Fitting a nanobody to the helical face of ClpS

A surface that mixes oily side chains with charges of both signs asks two things of a binder: cover the hydrophobic atoms, and leave the charged groups with water or a suitable partner. That is the problem posed by this largely helical site on the ATP-dependent Clp protease adaptor ClpS from a Phycisphaerales bacterium. All structures and binding effects here are computed predictions, with no experimental measurements behind them.

The target sequence: MPQDNESMPIDPPSFEESNETATATPELVEPIMDRLPPYAVLLHNDEVTDMLDVIETITDVTPLNRHRAVEVMLEAHMQGVSLVLTTHRELAELYMEQFESKGLTVTIEPAR

The starting nanobody: EVQLVESGGGLVQAGGSLRLSCVASGITLGDGFHAWYRQPPGNERDWVATIFKSIIVEADSVKGRFTVSRDNAKNTLYLQMNSLEPEDTATYYCWDNEERIWGQGTLVTVSS

Predicted starting complex, target first:
């Protein structure tokens, strides 16, 4: 291993980064102003589909756990619409298609 | 063993009242998603009412007549049924979403 520090002081190169900010958990825990906005996936109220089937569909199609699926389903029931999740456009379009194949009404729109 | 056991069903005259109980063992009901469903003779199981945290929602067919509640000290879910009609005749089941289990059911028969 060649040593080039024999005749002169050793100055290490600059350090890589200093501190990184560890953002919590899932990608979009908080909006970051310098990111492109993702797409919102919105579930609409459905008087035909049983609540248990809605919960199962949400957990089957998306990475949401059952607790979050219940919250989304109940919000749609009470408010008419609920945000399922935000993601990039192509995946949001896929979610919309998967929900529609199960008879649920989902729309997507740019989030911010 | 996780189990839900319904009780309180029976024969009642139209206009009467019953209170159904669903006692949970092996789990704590807590603030979880719990529901009452009913299966009229020869028909599919229909949603009756849901409780999740402090949120209570009821099917339109029973709104104003049935009330769901939860007593965590007794680990018991209740369905208070008032102004009963013959169309309310069914086997009533409780559901726990965390374990995805049904109780065995309790039969309610409403005579005219």
């Amino acid at each position: 291993m060649p040593q080039d520090n024999e005749s002169m002081p050793i100055d290490p190169p600059s350090f890589e980064e200093s501190n990184e900010t560890a953002t919590a958990t899932p990608e979009l825990v908080e909006p970051i102003m310098d990111r492109l906005p993702p797409y919102a996936v919105l579930l609409h109220n459905d008087e035909v589909t049983d609540m248990l089937d809605v919960i199962e569909t949400i957990t089957d199609v998306t990475p949401l756990n059952r607790h979050r699926a219940v919250e989304v389903m109940l919000e749609a029931h009470m408010q008419g619409v609920s945000l399922v999740l935000t993601t990039h456009r192509e995946l949001a379009e896929l979610y919309m298609e998967q929900f529609e194949s199960k008879g649920l009404t989902v729309t997507i729109e740019p989030a911010r | 063993e996780v189990q839900l056991v319904e009780s309180g069903g029976g024969l009642v005259q139209a206009g009467g009242s019953l209170r159904l109980s669903c006692v949970a063992s092996g789990i704590t009901l807590g603030d979880g998603f719990h529901a009452w469903y009913r299966q009229p003779p020869g028909n599919e199981r229909d949603w009756v009412a849901t409780i999740f945290k402090s949120i209570i929602v009821e099917a339109d067919s029973v709104k104003g007549r049935f009330t769901v509640s939860r007593d965590n000290a007794k680990n018991t879910l209740y369905l208070q049924m008032n102004s009963l009609e013959p169309e309310d005749t069914a086997t009533y089941y409780c559901w726990d979403n965390e374990e995805r289990i049904w109780g065995q059911g309790t039969l309610v028969t409403v005579s005219s």

Residues are numbered sequentially along each chain, without an antibody numbering scheme. The target's hydrophobic surface includes Met51, Leu52, Ile55, Val70, Met73, Leu74 and Met78, while Asp50, Glu56, Arg66 and Glu71 supply charge. The nanobody meets it with framework residues and its three binding loops, CDR1, CDR2 and CDR3. Each trial makes a script-chosen replacement in the best design so far, the incumbent, and is judged against that design.

Trial 1. The CDR1 replacement p.Phe33Val is strongly disfavored by the calculation. The original ring lies against the target's Leu52, Ile55, Val70 and Met73, and with valine no reliable binding arrangement emerges. Valine is also hydrophobic, but its short, branched side chain probably cannot span this patch.

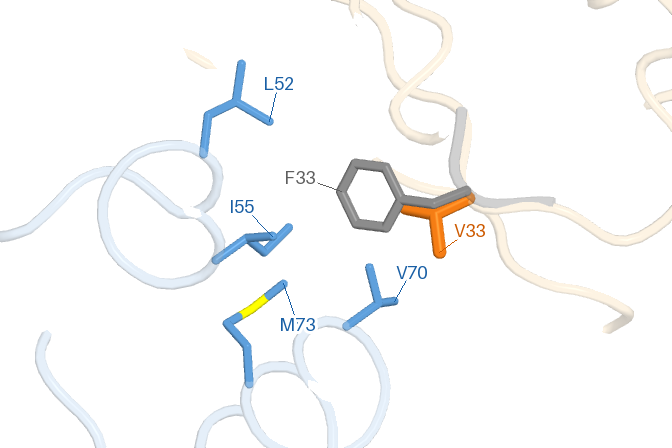
The p.Phe33Val variant laid onto the earlier pose, with the old side chain gray, the new one orange, and target Leu52, Ile55, Val70 and Met73 blue. Dashes in these pictures mark polar contacts in a single prediction; the description keeps to bonds found in a majority of the models.

Trial 2. In CDR2, p.Thr50Lys is heavily disfavored. Threonine only grazes the target's Met51 and Leu74, yet the lysine variant cannot be placed with confidence. Lysine trades a compact, branched shape for a long, charged one, which may suit these nonpolar neighbors poorly.

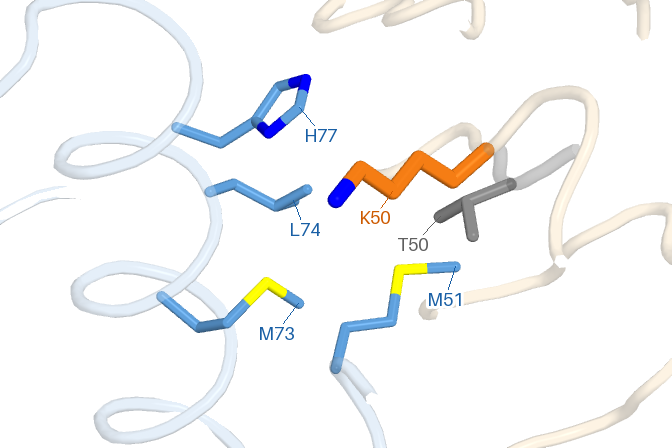
A view of p.Thr50Lys with target Met51, Met73, Leu74 and His77.

Trial 3. The calculation strongly disfavors p.Thr50Ser, leaving the complex uncertain. Serine keeps threonine's hydroxyl and lacks only its methyl group. The faint original contacts with target Met51 and Leu74 do not explain so large an effect, though threonine's branching might support the nanobody's local shape.

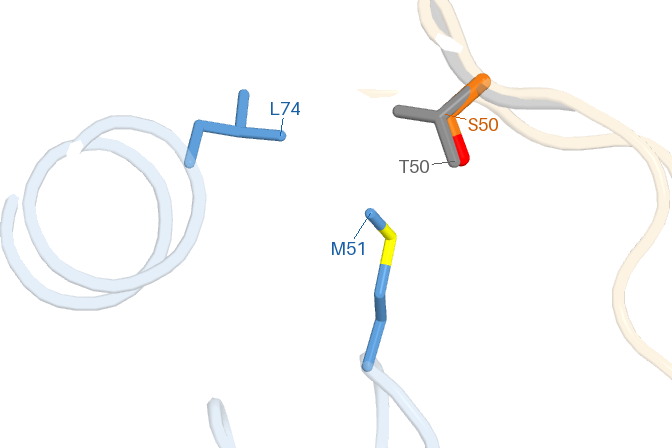
The p.Thr50Ser variant on the earlier pose, with target Met51 and Leu74.

Trial 4. In CDR3, p.Asn97Trp is disfavored by a wide margin. Asparagine is linked to the target's Arg66 by a backbone hydrogen bond, whereas tryptophan yields no dependable pose. A bulky double ring may be unable to sit where the small amide does.

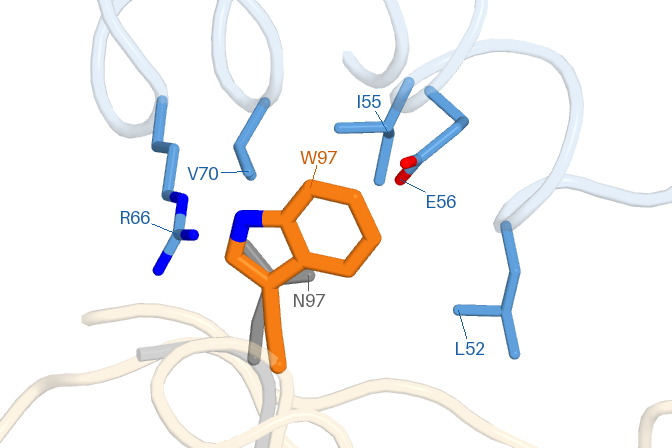
The p.Asn97Trp replacement among target Leu52, Ile55, Glu56, Arg66 and Val70.

Trial 5. The CDR2 replacement p.Phe52Gly is strongly disfavored. The binder's phenylalanine covers target His67, Val70, Glu71 and Leu74, and without it the model finds no convincing fit. Glycine removes that packing surface and makes the backbone more flexible, either of which could contribute.

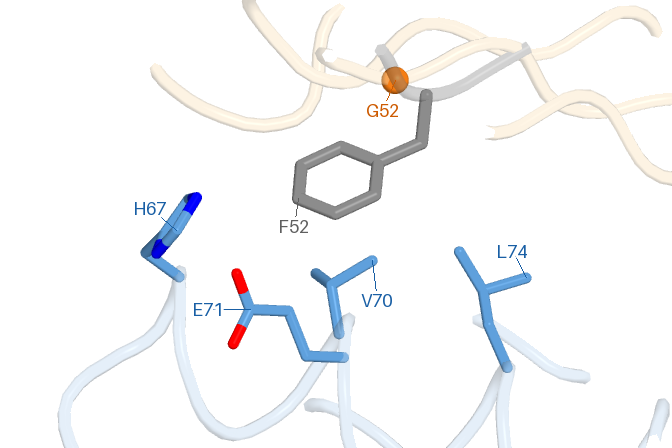
A close-up of p.Phe52Gly with target His67, Val70, Glu71 and Leu74.

Trial 6. The calculation is indifferent to p.Val57His in CDR2, so valine stays. Histidine rests against the target's His77 and Met78 just as valine does, suggesting some freedom in size and polarity here. Elsewhere, the binder's Phe33 loses contact with target Leu52, at no evident net cost.

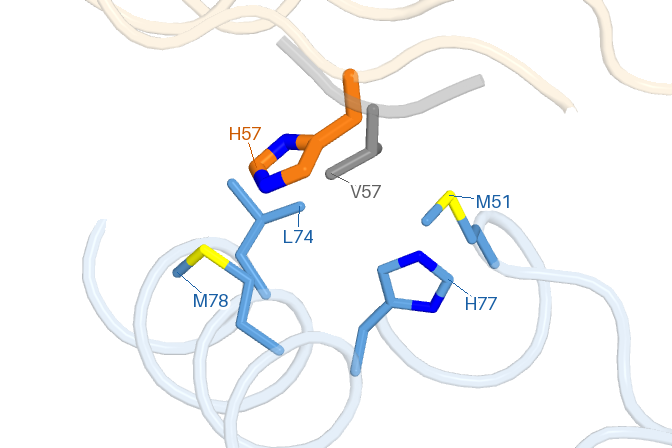
The p.Val57His replacement beside target Met51, Leu74, His77 and Met78.

Trial 7. Back in CDR1, p.Phe33Asn is heavily disfavored. A small polar amide replaces the ring that covers target Leu52, Ile55, Val70 and Met73, and no trustworthy pose results. Asparagine probably shares valine's lack of reach, and these nonpolar side chains offer little to satisfy its hydrogen-bonding groups.

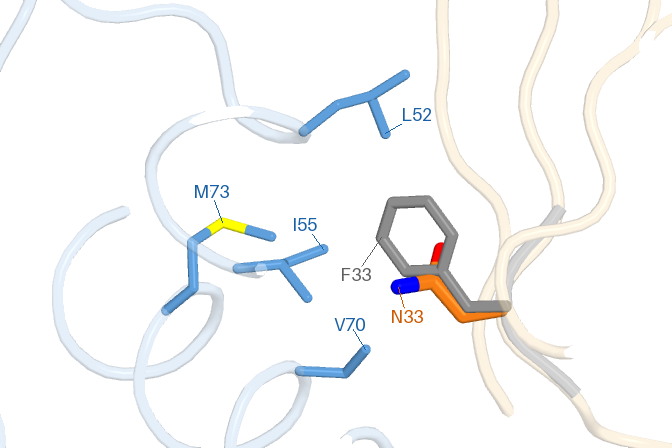
The p.Phe33Asn variant on the earlier pose, with target Leu52, Ile55, Val70 and Met73.

Trial 8. The calculation disfavors p.Phe52Trp by a large margin. Tryptophan keeps the contact with target Val70 but gives up phenylalanine's packing against His67, Glu71 and Leu74. Aromatic character alone appears insufficient at this CDR2 position, where the larger ring seems to have the wrong shape for the surface.

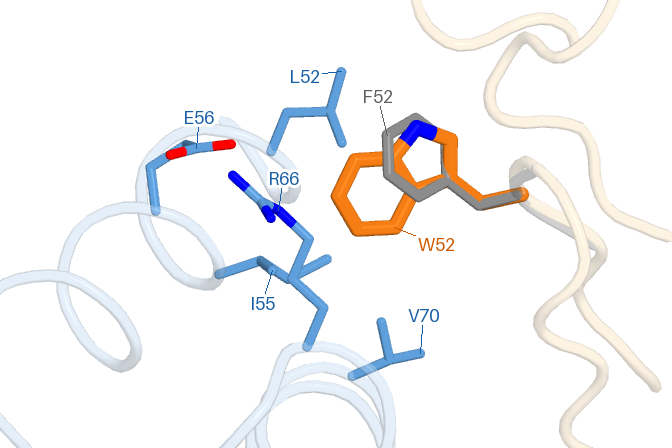
The old binder laid onto the p.Phe52Trp pose, with target Leu52, Ile55, Glu56, Arg66 and Val70.

Trial 9. In CDR3, p.Asn97His is strongly disfavored. The incumbent's arrangement, with its backbone hydrogen bond to target Arg66, gives way to an uncertain one. Histidine can form hydrogen bonds too, so, as with tryptophan, the likely difficulty is accommodating a rigid ring.

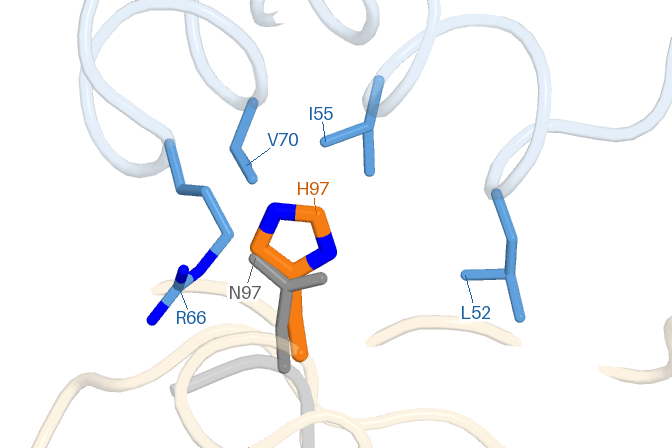
The p.Asn97His variant on the earlier pose, with target Leu52, Ile55, Arg66 and Val70.

Trial 10. The CDR2 replacement p.Phe52Tyr is favored by the calculation and enters the incumbent. The ring still lies against target Val70, Glu71 and Leu74, loses its packing with His67, and adds a hydrogen bond to Glu71. Elsewhere, binder Phe33 reaches target Leu74, and binder Glu98 gains a hydrogen bond to target His67. Tyrosine plausibly preserves the ring's fit while offering a hydroxyl to a carboxylate, although the neighboring adjustments may also help.

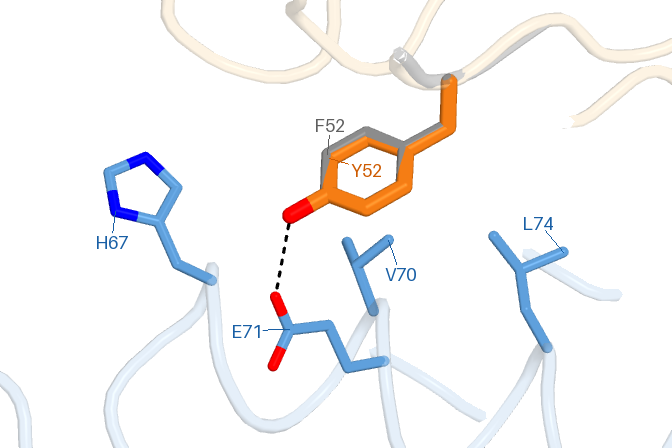
The old binder laid onto the p.Phe52Tyr pose, with target His67, Val70, Glu71 and Leu74.

Trial 11. In CDR1, p.Phe33Tyr is strongly disfavored against the new incumbent. The nanobody adopts a different pose, in which this ring touches target Leu74 and Met78 and abandons Leu52, Ile55, Val70 and Met73. Burying a hydroxyl in that oily patch is probably costly. The same added group can thus have opposite effects, depending on its surroundings.

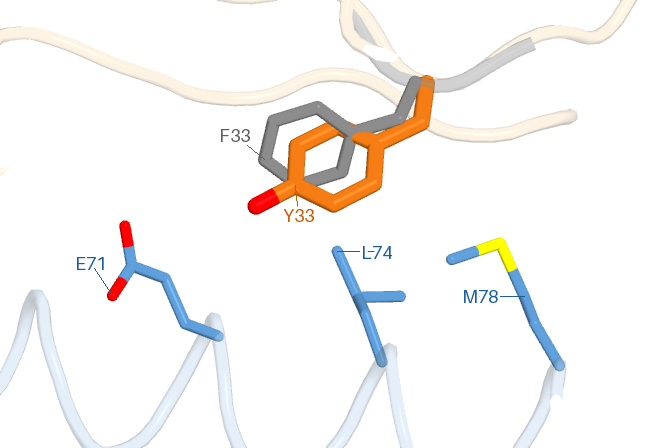
The old binder laid onto the p.Phe33Tyr pose, with target Glu71, Leu74 and Met78.

Trial 12. The calculation heavily disfavors p.Tyr52Ile and cannot settle on a reliable complex. Isoleucine offers neither the flat face that tyrosine lays against target Val70, Glu71 and Leu74 nor a hydroxyl for Glu71. Hydrophobicity seems to be a poor substitute for shape here.

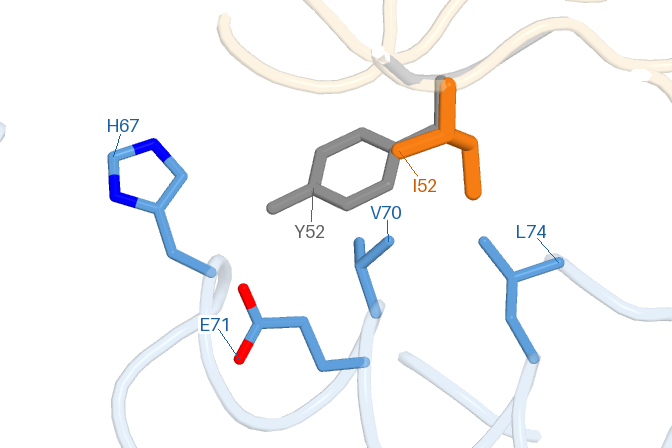
The p.Tyr52Ile variant on the earlier pose, with target His67, Val70, Glu71 and Leu74.

Trial 13. At the same position, p.Tyr52Asp is strongly disfavored, with no well-defined binding mode. Aspartate removes the ring and would put a negative charge near the target's Glu71, tyrosine's hydrogen-bond partner. Repulsion may therefore compound the loss of packing.

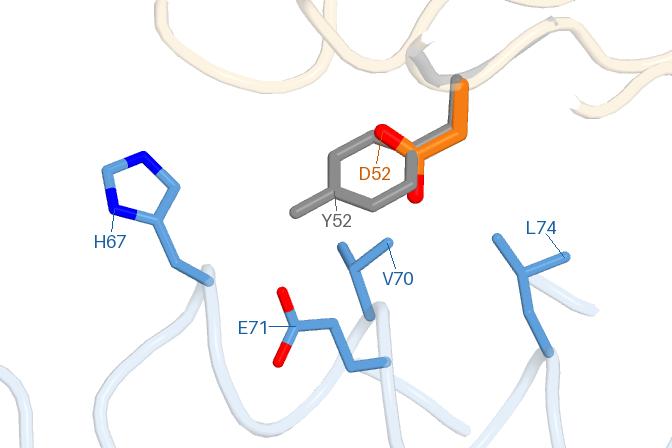
The p.Tyr52Asp variant on the earlier pose, with target His67, Val70, Glu71 and Leu74.

Trial 14. The CDR3 replacement p.Arg100Asn is disfavored by a wide margin. The binder's arginine forms a salt bridge with target Glu56 and lies against target Arg66 despite their like charges. Asparagine scarcely reaches either, and binder Phe33 also loses target Leu52. The shorter side chain may provide too little contact, though this trial cannot separate charge from packing.

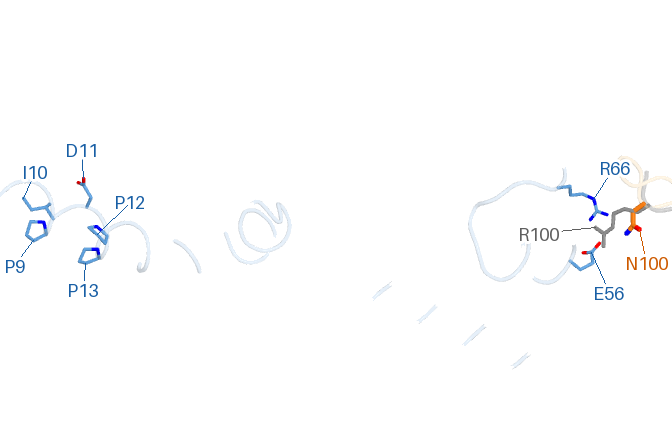
A view of p.Arg100Asn with target Glu56, Arg66 and the stretch from Pro9 to Pro13.

Trial 15. The replacement p.Arg100Tyr is neither favored nor disfavored, and arginine stays. Tyrosine gives up the salt bridge to target Glu56 but keeps the packing against Arg66, without the like-charge pairing. Binder Glu98 trades its hydrogen bond to target His67 for a salt bridge and backbone hydrogen bond with Arg66. Set beside asparagine, this suggests that packing matters more than positive charge, although the new Glu98 contacts may be compensating.

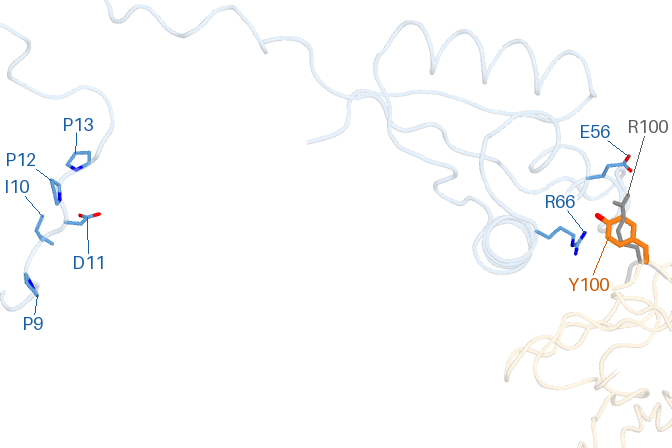
A view of p.Arg100Tyr with target Glu56, Arg66 and the stretch from Pro9 to Pro13.

Trial 16. The calculation favors p.Asn97Asp, which joins Tyr52 in the incumbent. In place of asparagine's backbone hydrogen bond to target Arg66, aspartate packs against that residue and forms a salt bridge with it. The likely advantage is a negative charge beside a positive one, obtained with almost no change in size.

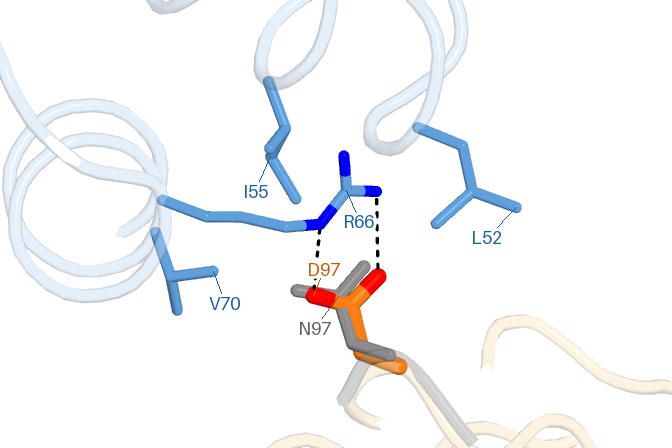
The p.Asn97Asp replacement among target Leu52, Ile55, Arg66 and Val70.

Trial 17. At the same position, p.Asp97Tyr is heavily disfavored. Tyrosine removes the carboxylate that pairs with target Arg66, and the nanobody's placement becomes uncertain. Together with tryptophan and histidine, it suggests that this part of CDR3 accommodates rings poorly.

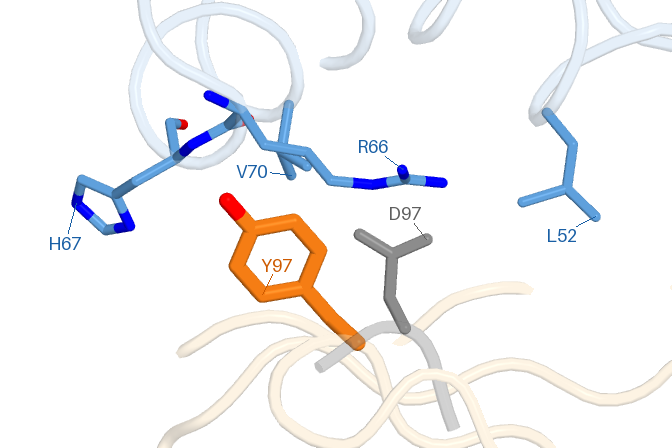
A close-up of p.Asp97Tyr with target Leu52, Arg66, His67 and Val70.

Trial 18. In CDR2, p.Ile55Glu comes out about even in the calculation, so the binder keeps isoleucine. Both side chains lean on the target's Met78. Glutamate's methylene groups may supply that contact while its charged tip stays in water.

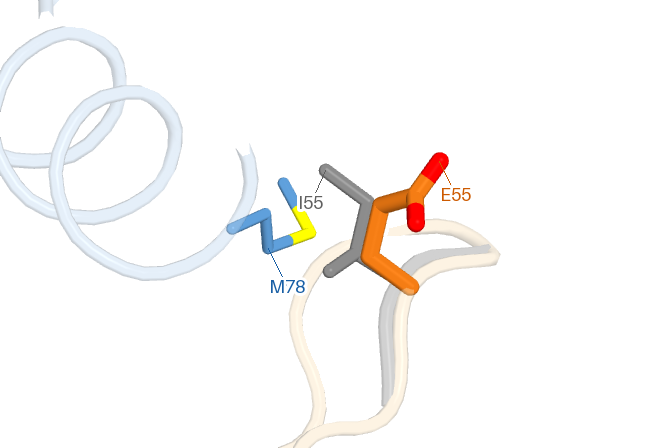
The binder's p.Ile55Glu replacement beside target Met78.

Trial 19. The calculation shows no clear preference for p.Asp97Glu, and aspartate remains. The longer glutamate rests against the target's Ile55 and no longer packs or forms a salt bridge with Arg66. That particular bridge therefore appears dispensable: new packing may offset its loss, or a negative charge may help simply by being nearby.

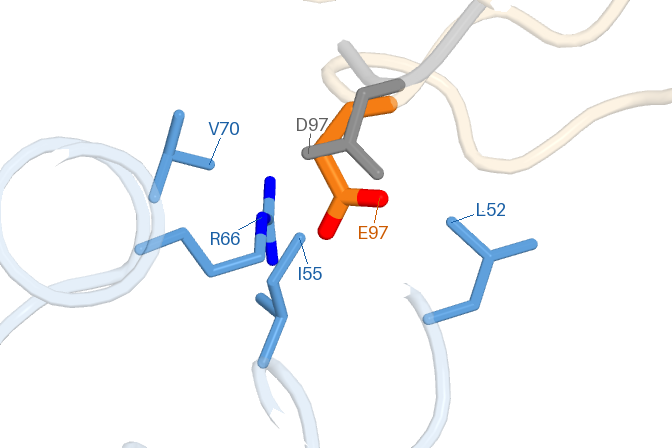
The p.Asp97Glu replacement among target Leu52, Ile55, Arg66 and Val70.

The best design overall is p.Phe52Tyr/p.Asn97Asp. It is strongly favored by the calculation over the starting nanobody, and its interface is predicted with confidence.

The final sequence: EVQLVESGGGLVQAGGSLRLSCVASGITLGDGFHAWYRQPPGNERDWVATIYKSIIVEADSVKGRFTVSRDNAKNTLYLQMNSLEPEDTATYYCWDDEERIWGQGTLVTVSS

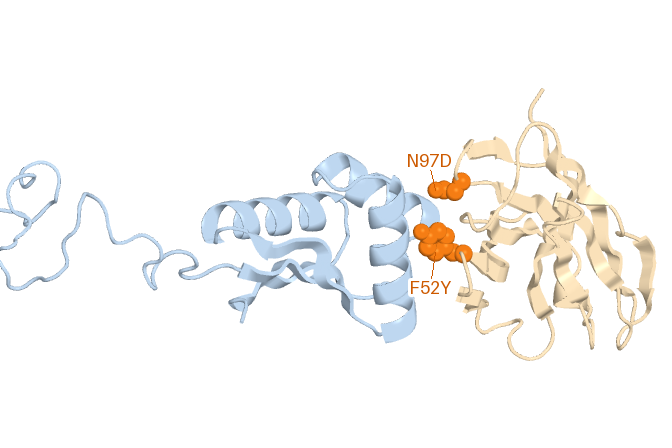
The whole final complex, with the target pale blue, the binder pale orange and the p.Phe52Tyr/p.Asn97Asp side chains as orange spheres.

For this target, the predictions favor a binder built around closely fitted aromatic rings. Binder position 33 calls for phenylalanine against target Leu52, Ile55, Val70, Met73 and Leu74, with smaller side chains and an added hydroxyl both disfavored. Binder position 52 does best with tyrosine, which covers target Val70 and Leu74 and hydrogen-bonds to Glu71. Glycine, isoleucine, aspartate and tryptophan are all worth avoiding there.

Near the target's Arg66, the predictions favor an acidic side chain at binder position 97, with no ring. Position 100 appears to need enough size to pack against that arginine: arginine and tyrosine serve, while asparagine does not, and the final model lacks the original salt bridge to target Glu56. Binder Thr50 is best kept despite its slight contacts, whereas positions 55 and 57 tolerate glutamate and histidine, respectively.

The rest of the modelled interface is untested by replacement. In the binder's framework, Tyr37 hydrogen-bonds to target Asp50, and Trp47 lies against target Met51 and His77. Binder Tyr37, Trp95 and Trp102 gather around target Leu52, and binder Lys53 pairs with target Glu71. On that foundation, the predictions favor preserving side-chain shape and adding a hydroxyl or a charge where the target offers it a partner.